# Design review: a nanobody against a Variovorax DUF3658 protein

The starting design was a nanobody (VHH) modelled against a DUF3658 domain-containing protein from Variovorax.

Target, possibly one domain of the full protein: MPRRCKVFGRIWPEADVHPGHASWGFRTMTDNDTFDTELSPAEREQVARLPESDLALIDAALLSQVTGQWRKVARVVGMAMLSMPDHTEDVPDAFFARRVALLVESGRLESQGDLRRMRFSEVRWRSA

Starting design: EVQLVESGGGLVQAGGSLRLSCVASGITIEDNSLAWYRQPPGNERDWVATIVKDETYYADSVKGRFTVSRDNAKNTLYLQMNSLEPEDTATYYCWDFNNMIWGQGTLVTVSS

A model of the two together, with the target as the first chain:
């Protein structure tokens, strides 16, 4: 089955899958040991090839999950990935988190916490 | 029950224009983020355009030719398609990011 159009039904791999069910809160070492926005060399090459339209879609999906209330970046990223019917497994959640940081930097969103750590940061629409 | 119903598809010559409609029920379209997707025959579904609040976003292939908009009084999302090309031939779907539902689609055929 082609997978480019099937984003929904994908489980947020970092937010929902942790070995911490045997030891709560531990999913992988990446949740707390490194920044959630880091990309491997292979992932950097992958995202460098994304066309501008894919970036616009990712940004739109992220913005669709933001409200006027503070929301964890991890939730915004996870829901954005689930809401994208045209998904590929090749675009990592770390890249979505980088796009959130760029949306904050550009003045689209307000943030609090450490945007490099999705579970320790929040975003909302900037008040008028 | 949330429902999205597309209409306005048909056969049009290259260079022509068409306007698609997506009538929503069970939601207030003003409060939701919505998109147009399309599925060319024998191909995967591709993103076309999104509206989030009052901001619009477009796939590169349609920028400058397509415009997404909405009419809150009619609870309807629109896609105005101009300068149509044969490559725009597809079934067009409306998508609601918040409820994660599709409409049933409307077929657009662009002849050479």
């Amino acid at each position: 089955m082609p997978r480019r159009c099937k984003v929904f039904g994908r489980i947020w791999p970092e937010a929902d899958v942790h070995p911490g069910h045997a030891s709560w809160g531990f999913r992988t070492m990446t949740d707390n040991d490194t920044f959630d926005t880091e990309l491997s060399p292979a992932e950097r090459e992958q995202v460098a090839r994304l066309p501008e339209s894919d970036l616009a879609l990712i940004d739109a999906a992220l913005l669709s999950q933001v409200t006027g209330q503070w929301r964890k970046v991890a939730r915004v990223v996870g829901m954005a990935m689930l809401s994208m019917p045209d998904h590929t497994e090749d675009v990592p959640d770390a890249f979505f988190a980088r796009r959130v940081a760029l949306l904050v930097e550009s003045g689209r969103l307000e943030s609090q916490g450490d945007l490099r750590r999705m579970r320790f940061s929040e975003v909302r629409w900037r008040s008028a | 029950e949330v429902q999205l119903v597309e209409s306005g598809g048909g056969l049009v010559q290259a260079g022509g224009s068409l306007r698609l409609s997506c009538v929503a029920s069970g939601i207030t379209i003003e409060d939701n983020s919505l998109a147009w997707y399309r599925q060319p025959p024998g191909n995967e579904r591709d993103w076309v355009a999104t509206i989030v609040k009052d901001e619009t976003y477009y796939a590169d292939s349609v920028k400058g030719r397509f415009t997404v908009s909405r009419d809150n009084a009619k609870n309807t999302l629109y896609l105005q398609m101009n300068s149509l090309e044969p490559e725009d031939t597809a079934t067009y779907y409306c998508w609601d990011f918040n409820n994660m539902i599709w409409g049933q689609g409307t077929l657009v055929t662009v002849s050479s």

Residues are numbered sequentially along each chain, not by an antibody scheme. All structures and binding effects here were computed and would need experiments to confirm them.

The binder sat on a largely helical face of the target. Framework W47 covered target S53, A56 and L57, with binder D60 hydrogen bonding to S53. CDR2 reached target A60, L63, R108 and W125, and S33 in CDR1 rested against target S64. CDR3 lay across target A61, S64, L82, S83 and P85.

Each trial was compared with the parent sequence, meaning the best design up to that point.

## Trial 1: S33E+Y58S

S33E+Y58S was expected to weaken the complex greatly. Binder S33 had touched target S64, while Y58 in CDR2 only grazed target A56. The variant could not be placed reliably on the target. A long, charged glutamate may have fitted poorly against the helix, but losing the tyrosine could also have mattered. Neither swap was kept.

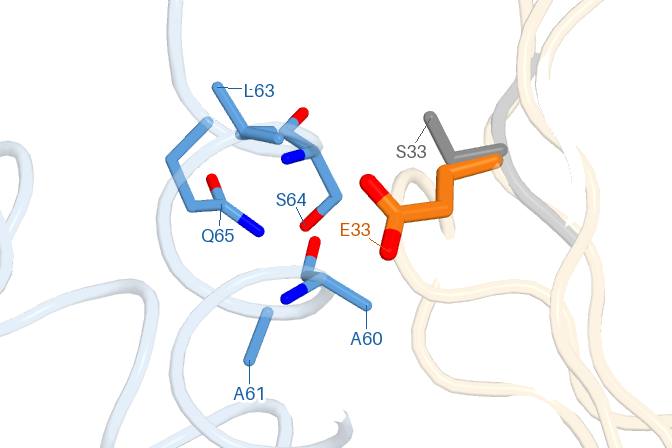
S33E near target L63, S64 and Q65, with the variant laid onto the earlier pose (old side chain gray, new one orange, target residues blue). These views use one predicted model apiece and draw its polar contacts as dashes; the text goes by what most predictions agree on, which may be fewer bonds.

## Trial 2: K53W

The K53W variant was predicted to perform worse than the parent sequence. Binder K53, in CDR2, lay against target W125, and tryptophan did too. Across the interface, however, binder W95 lost its packing with target S83, and binder M100 with target L82. The bulky ring may have disturbed how the nanobody sat. Lysine stayed.

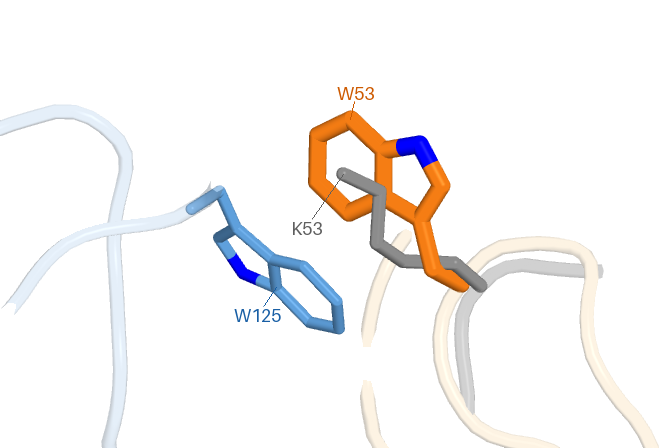
K53W beside target W125.

## Trial 3: W95H

The binding outlook for W95H was likely strongly negative. Binder W95, in CDR3, rested on target S83 and P85 and hydrogen bonded to the S83 backbone. With histidine, no dependable binding mode emerged. Histidine can also donate a hydrogen bond, but its smaller ring probably could not match tryptophan's reach and surface. The swap was dropped.

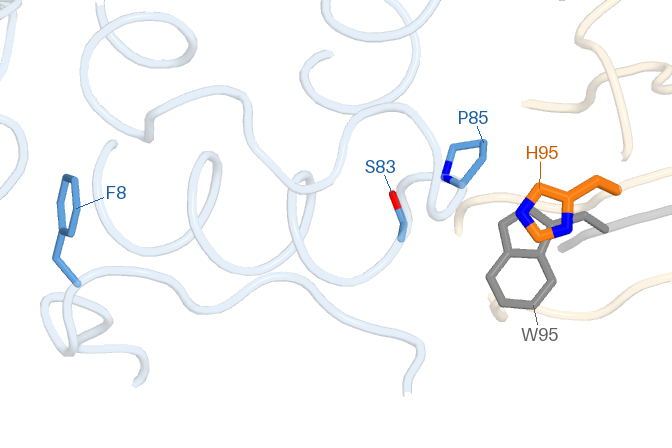
W95H with target F8, S83 and P85.

## Trial 4: F97Y

F97Y was expected to strengthen the complex. At this CDR3 position, tyrosine covered target A61, S64 and S83 just as phenylalanine had, and binder Y57 gained contact with target L63. A hydroxyl may suit this partly polar patch, although no new hydrogen bond from it appeared to explain the gain. F97Y entered the parent sequence.

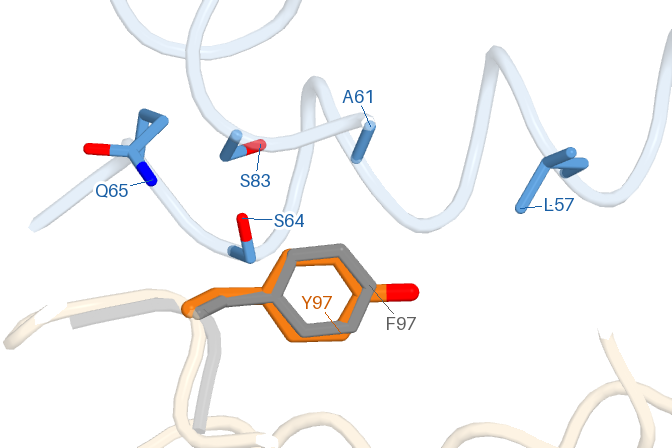
F97Y among target A61, S64, Q65 and S83.

## Trial 5: E55D+Y97S

In the model, E55D+Y97S performed far worse than the parent sequence and had no trustworthy placement. Binder E55, in CDR2, had formed a salt bridge with target R108, and aspartate offered the same charge with less reach. Serine removed the ring that spanned target A61, S64 and S83. Either change could have contributed, and both were discarded.

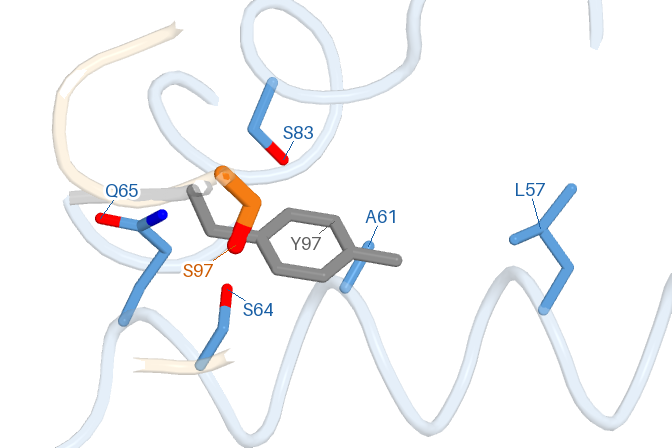
Y97S among target A61, S64, Q65 and S83.

## Trial 6: K53Y

For K53Y, the predicted effect on binding was negative. Tyrosine kept lysine's contact with target W125, but a hydrogen bond in the parent sequence, from binder N98 to the target S64 backbone, disappeared. As with tryptophan, an aromatic ring here came with a loss in CDR3, suggesting that the two loops' fits were linked. K53 remained.

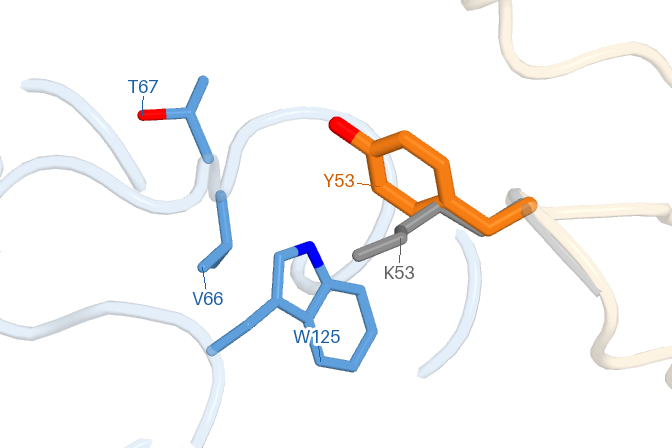
K53Y near target V66, T67 and W125, with the old binder laid onto the new pose.

## Trial 7: S33G

S33G was expected to leave the complex about as strong as before. Glycine only brushed target S64, where serine had made fuller contact, while binder Y57 picked up target A56. The serine side chain therefore seemed dispensable. With no clear gain, the parent sequence kept S33.

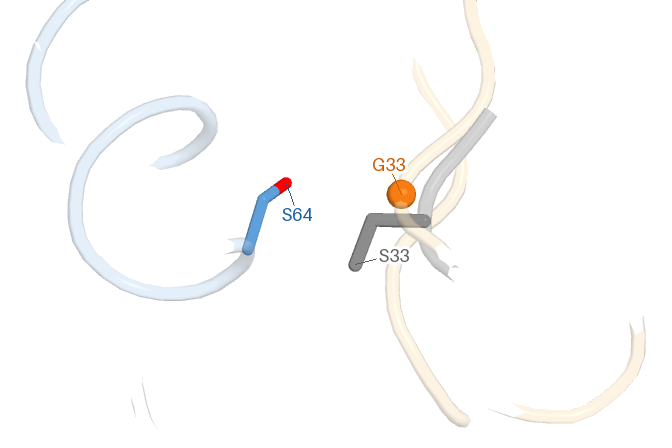
S33G beside target S64.

## Trial 8: K53V

Against the target, K53V was predicted to do worse than the parent sequence. Valine still touched target W125, so the contacts did not explain the decline. Tryptophan, tyrosine and valine all lacked lysine's positive charge and long, flexible chain, and either feature may have been useful beside the target's indole ring. Valine was not adopted.

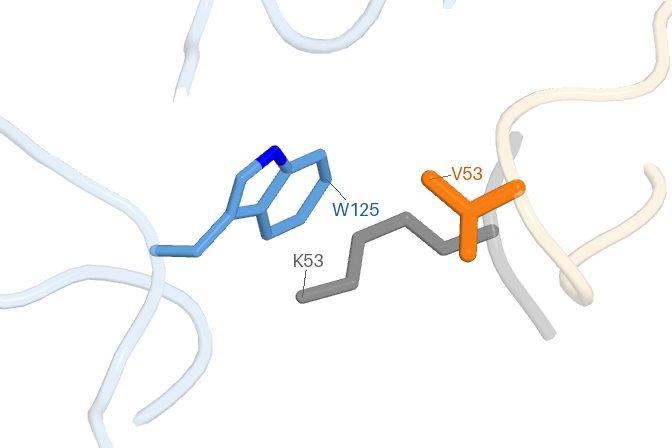
K53V beside target W125.

## Trial 9: Y57L+Y97F

The computed outlook for Y57L+Y97F was strongly negative. Binder Y57, in CDR2, had covered target A60 and L63 and hydrogen bonded to R108, whereas leucine retained only A60. Binder V52 also lost target W125. Phenylalanine at 97 held the earlier contacts and added target L57, but it undid the favorable swap of trial 4, so both changes probably contributed. Both tyrosines stayed.

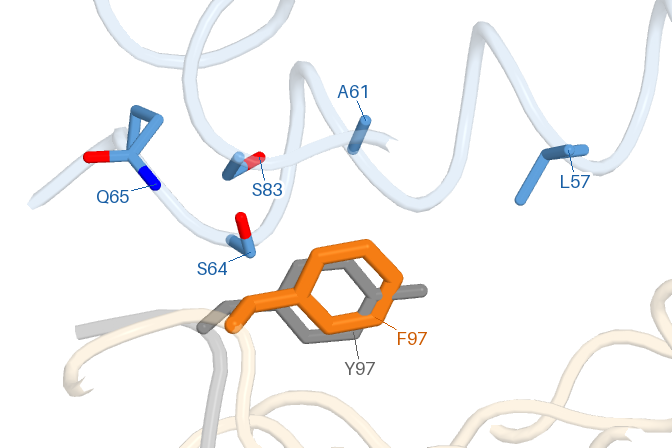
Y97F among target L57, A61, S64 and S83.

## Trial 10: Y57V

Y57V was expected to weaken the complex. Valine only skimmed target A56 and A60, giving up tyrosine's contact with L63 and its hydrogen bond to R108. The binder shifted, and its N98 lost the bond to the target S64 backbone. This single swap suggested that a short aliphatic side chain could not span the helix surface as the ring did. It was set aside.

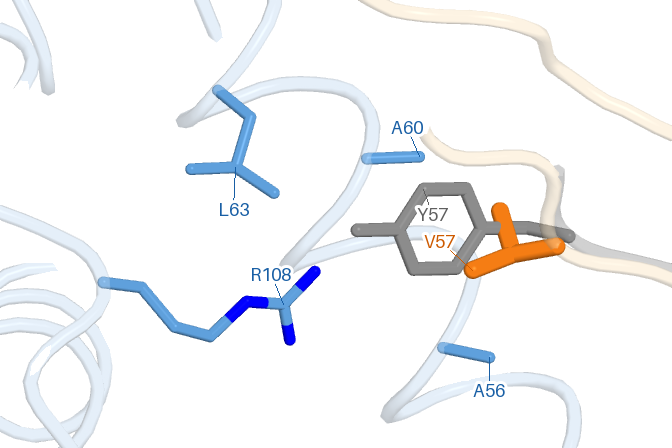
Y57V with target A56, A60, L63 and R108.

## Trial 11: V52G

The V52G variant was predicted to fare far worse than the parent sequence. Binder V52, in CDR2, nestled against target L63, S64 and W125, joining the helix contacts to those on the strand. With glycine, the model found no convincing complex. Removing the side chain probably left a hydrophobic gap and may have loosened the loop. Valine was retained.

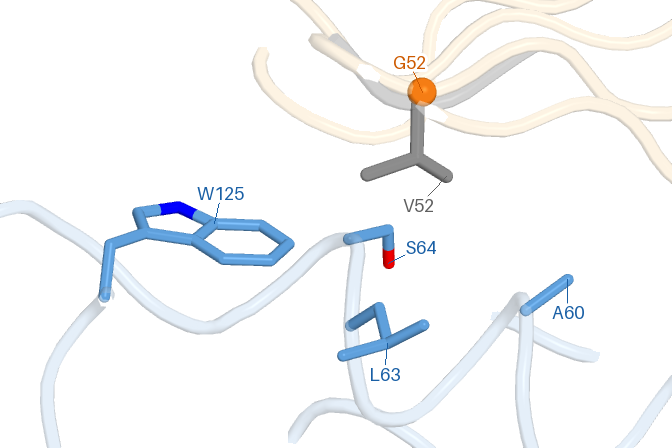
V52G near target A60, L63, S64 and W125, with the variant laid onto the earlier pose.

## Trial 12: Y97W+M100F

For Y97W+M100F, the modelled binding outlook was very poor, and the binder's position became uncertain. In CDR3, Y97 had lain against target A61, S64 and S83, and M100 against target L82 and S83. Two bulkier side chains may have crowded the space around S83, although neither swap was tested alone. The parent sequence was unchanged.

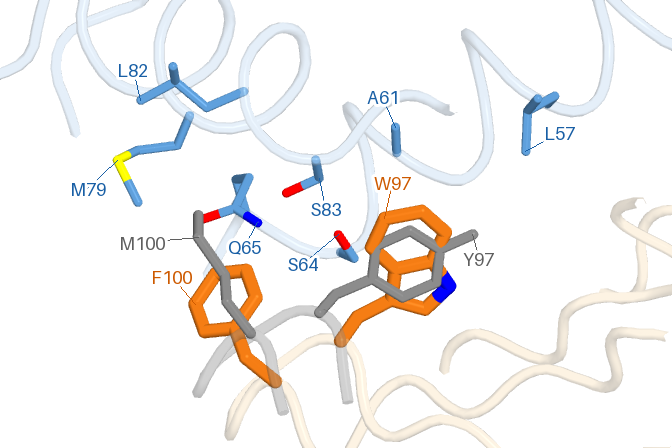
Y97W+M100F near target A61, S64, L82 and S83.

## Trial 13: A59H

A59H was expected to make the complex stronger. Alanine at this CDR2 position had hardly reached target S53, whereas histidine settled against it. Neighboring binder D60 gained hydrogen bonds to S53, including through its own backbone, and framework Y37 gained contact with target D86. The larger, polar ring appeared to fill spare room at the edge of the site. A59H was carried forward.

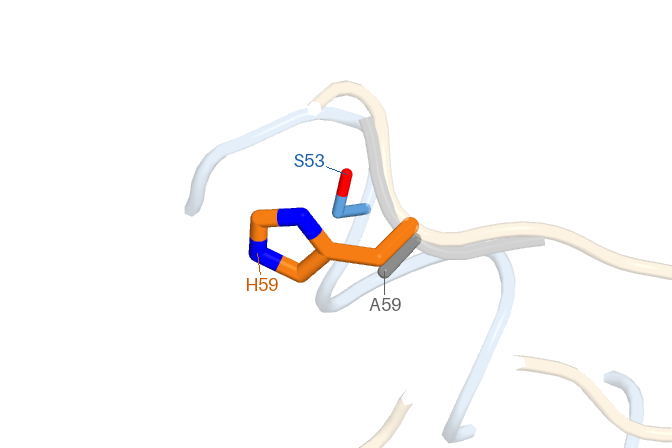
A59H beside target S53.

## Trial 14: W95R

W95R performed far worse than the parent sequence in the prediction, with no credible docking arrangement. Tryptophan had combined packing against target S83 and P85 with a bond to the S83 backbone. Arginine offered length and hydrogen bond donors, but it was also flexible and charged. Together with W95H, this pointed to a need for the broad, rigid indole. W95 stayed.

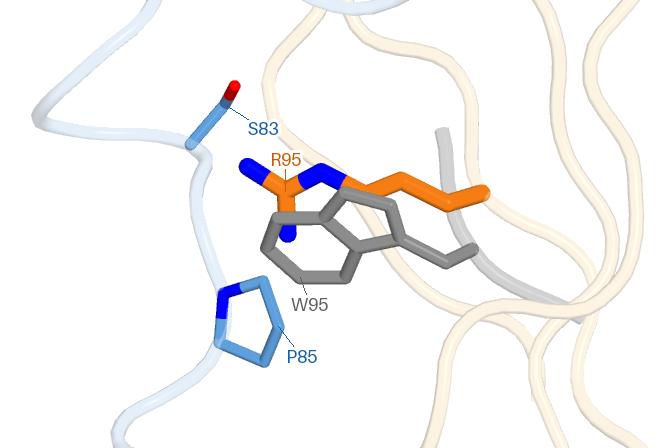
W95R beside target S83 and P85.

## Trial 15: N98L

The likely effect of N98L on binding was negative. Binder N98, in CDR3, had hydrogen bonded to the target S64 backbone. Leucine's side chain could not do so and found no lasting contact, and binder Y37 lost target D86. The position seemed to call for a polar group, so asparagine was kept.

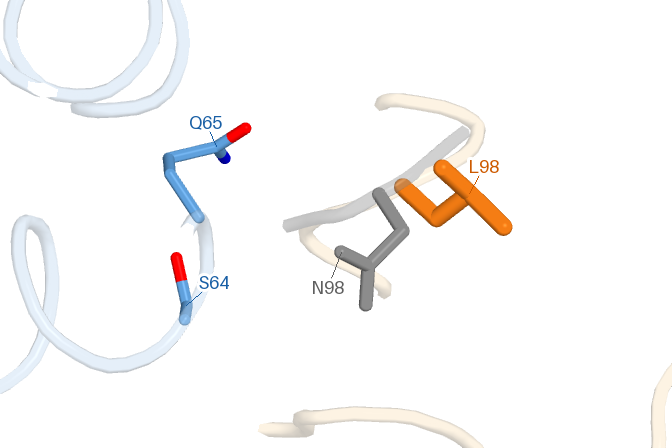
N98L near target S64 and Q65.

## Trial 16: K53R+E55I

K53R+E55I was expected to strengthen the complex. Arginine preserved the positive charge and the contact with target W125. Isoleucine traded the salt bridge to target R108 for packing against R108 and W125. Binder Y57 lost its hydrogen bond to R108 but gained contact with target A56 and D59.

Exposed salt bridges often contribute little because water competes for the charges, so nonpolar coverage may have been worth more. The gain could not be assigned to either swap alone, and both joined the parent sequence.

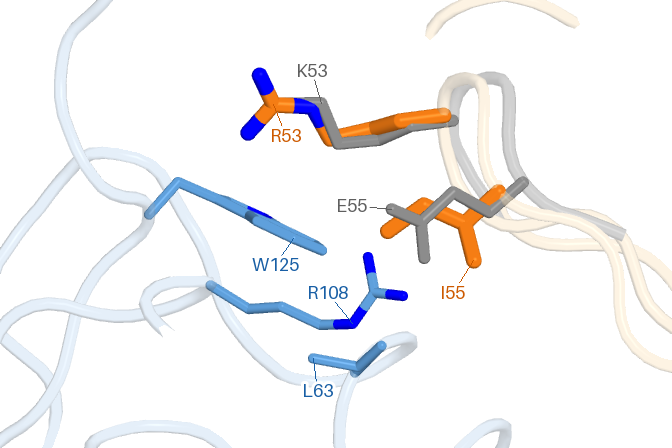
K53R+E55I with target L63, R108 and W125.

## Trial 17: I55Q

The I55Q variant was predicted to do worse than the parent sequence. Glutamine lost isoleucine's contact with target W125 and only grazed R108. Binder Y57 regained its hydrogen bond to R108 while giving up target A56 and D59. With binder R53 held constant, this suggested that nonpolar packing mattered more here than the recovered bond. Isoleucine remained.

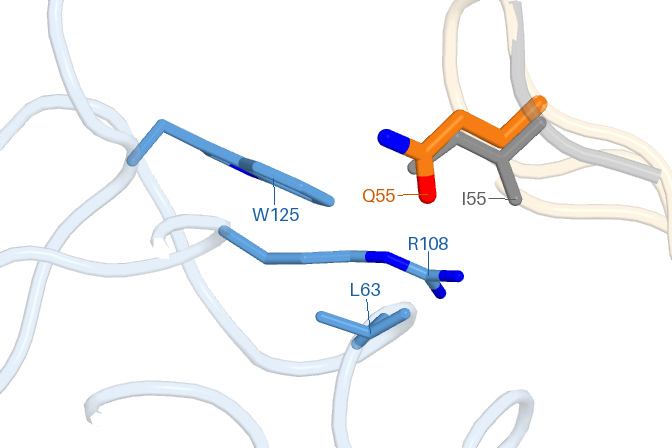
I55Q with target L63, R108 and W125.

## Trial 18: I55L

The binding outlook for I55L was likely neutral. Leucine lay against target R108 and W125 as isoleucine had, although binder Y57 lost contact with target D59. The site appeared to accept either branched, hydrophobic shape. The parent sequence kept I55.

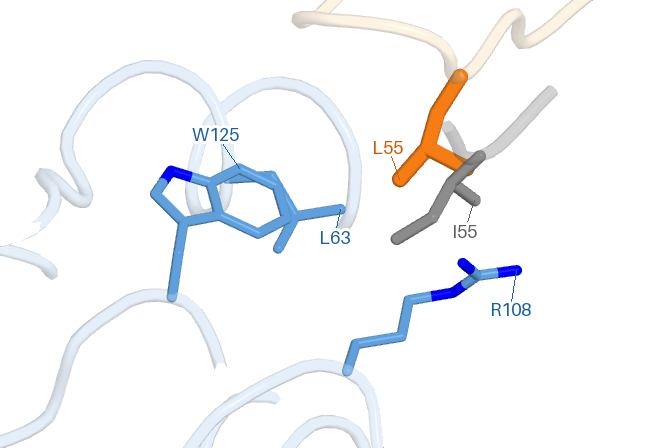
I55L with target L63, R108 and W125.

## The final design and what the target wants

The best design came from trial 16 and carried K53R+E55I+A59H+F97Y. It was predicted to bind far better than the starting design, with a confidently modelled interface.

Final design: EVQLVESGGGLVQAGGSLRLSCVASGITIEDNSLAWYRQPPGNERDWVATIVRDITYYHDSVKGRFTVSRDNAKNTLYLQMNSLEPEDTATYYCWDYNNMIWGQGTLVTVSS

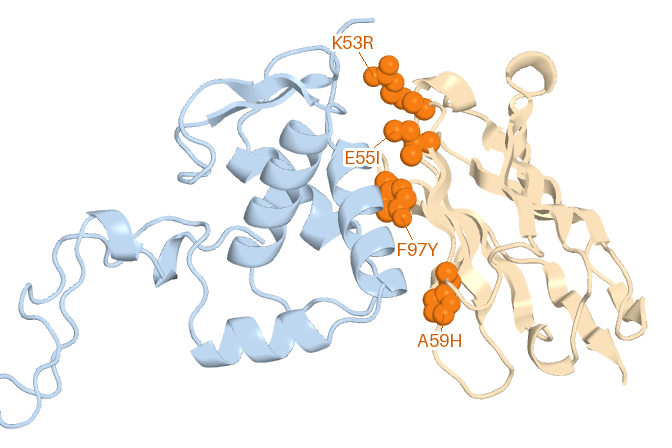
The final complex, with the target in pale blue, the binder in pale orange and the side chains that differ from the start as orange spheres.

In CDR3, the predictions favored tryptophan at 95 against target S83 and P85, tyrosine at 97 across target A61, S64 and S83, and a hydrogen bonding asparagine at 98 for the target S64 backbone.

In CDR2, they favored valine at 52 between target L63 and W125, a long basic side chain at 53, and isoleucine or leucine at 55 over target R108 and W125. Tyrosine suited 57 along the helix, and histidine suited 59 beside target S53. In CDR1, position 33 accepted serine or glycine. Binder Y37, W47, T50, D60, M100 and W102 also lined the interface, but none was varied alone.

The predictions argued against replacing binder W95 with histidine or arginine, removing the side chain at 52, or trading the ring at 57 for an aliphatic group. They also disfavored aromatics or valine at 53, glutamine at 55 and leucine at 98. Glutamate at 33, serine or tryptophan at 97 and phenylalanine at 100 deserved caution, though each was seen only in a paired swap. Overall, the models favored close nonpolar and aromatic coverage of this face, supported by hydrogen bonds to target S53 and the backbones of S64 and S83.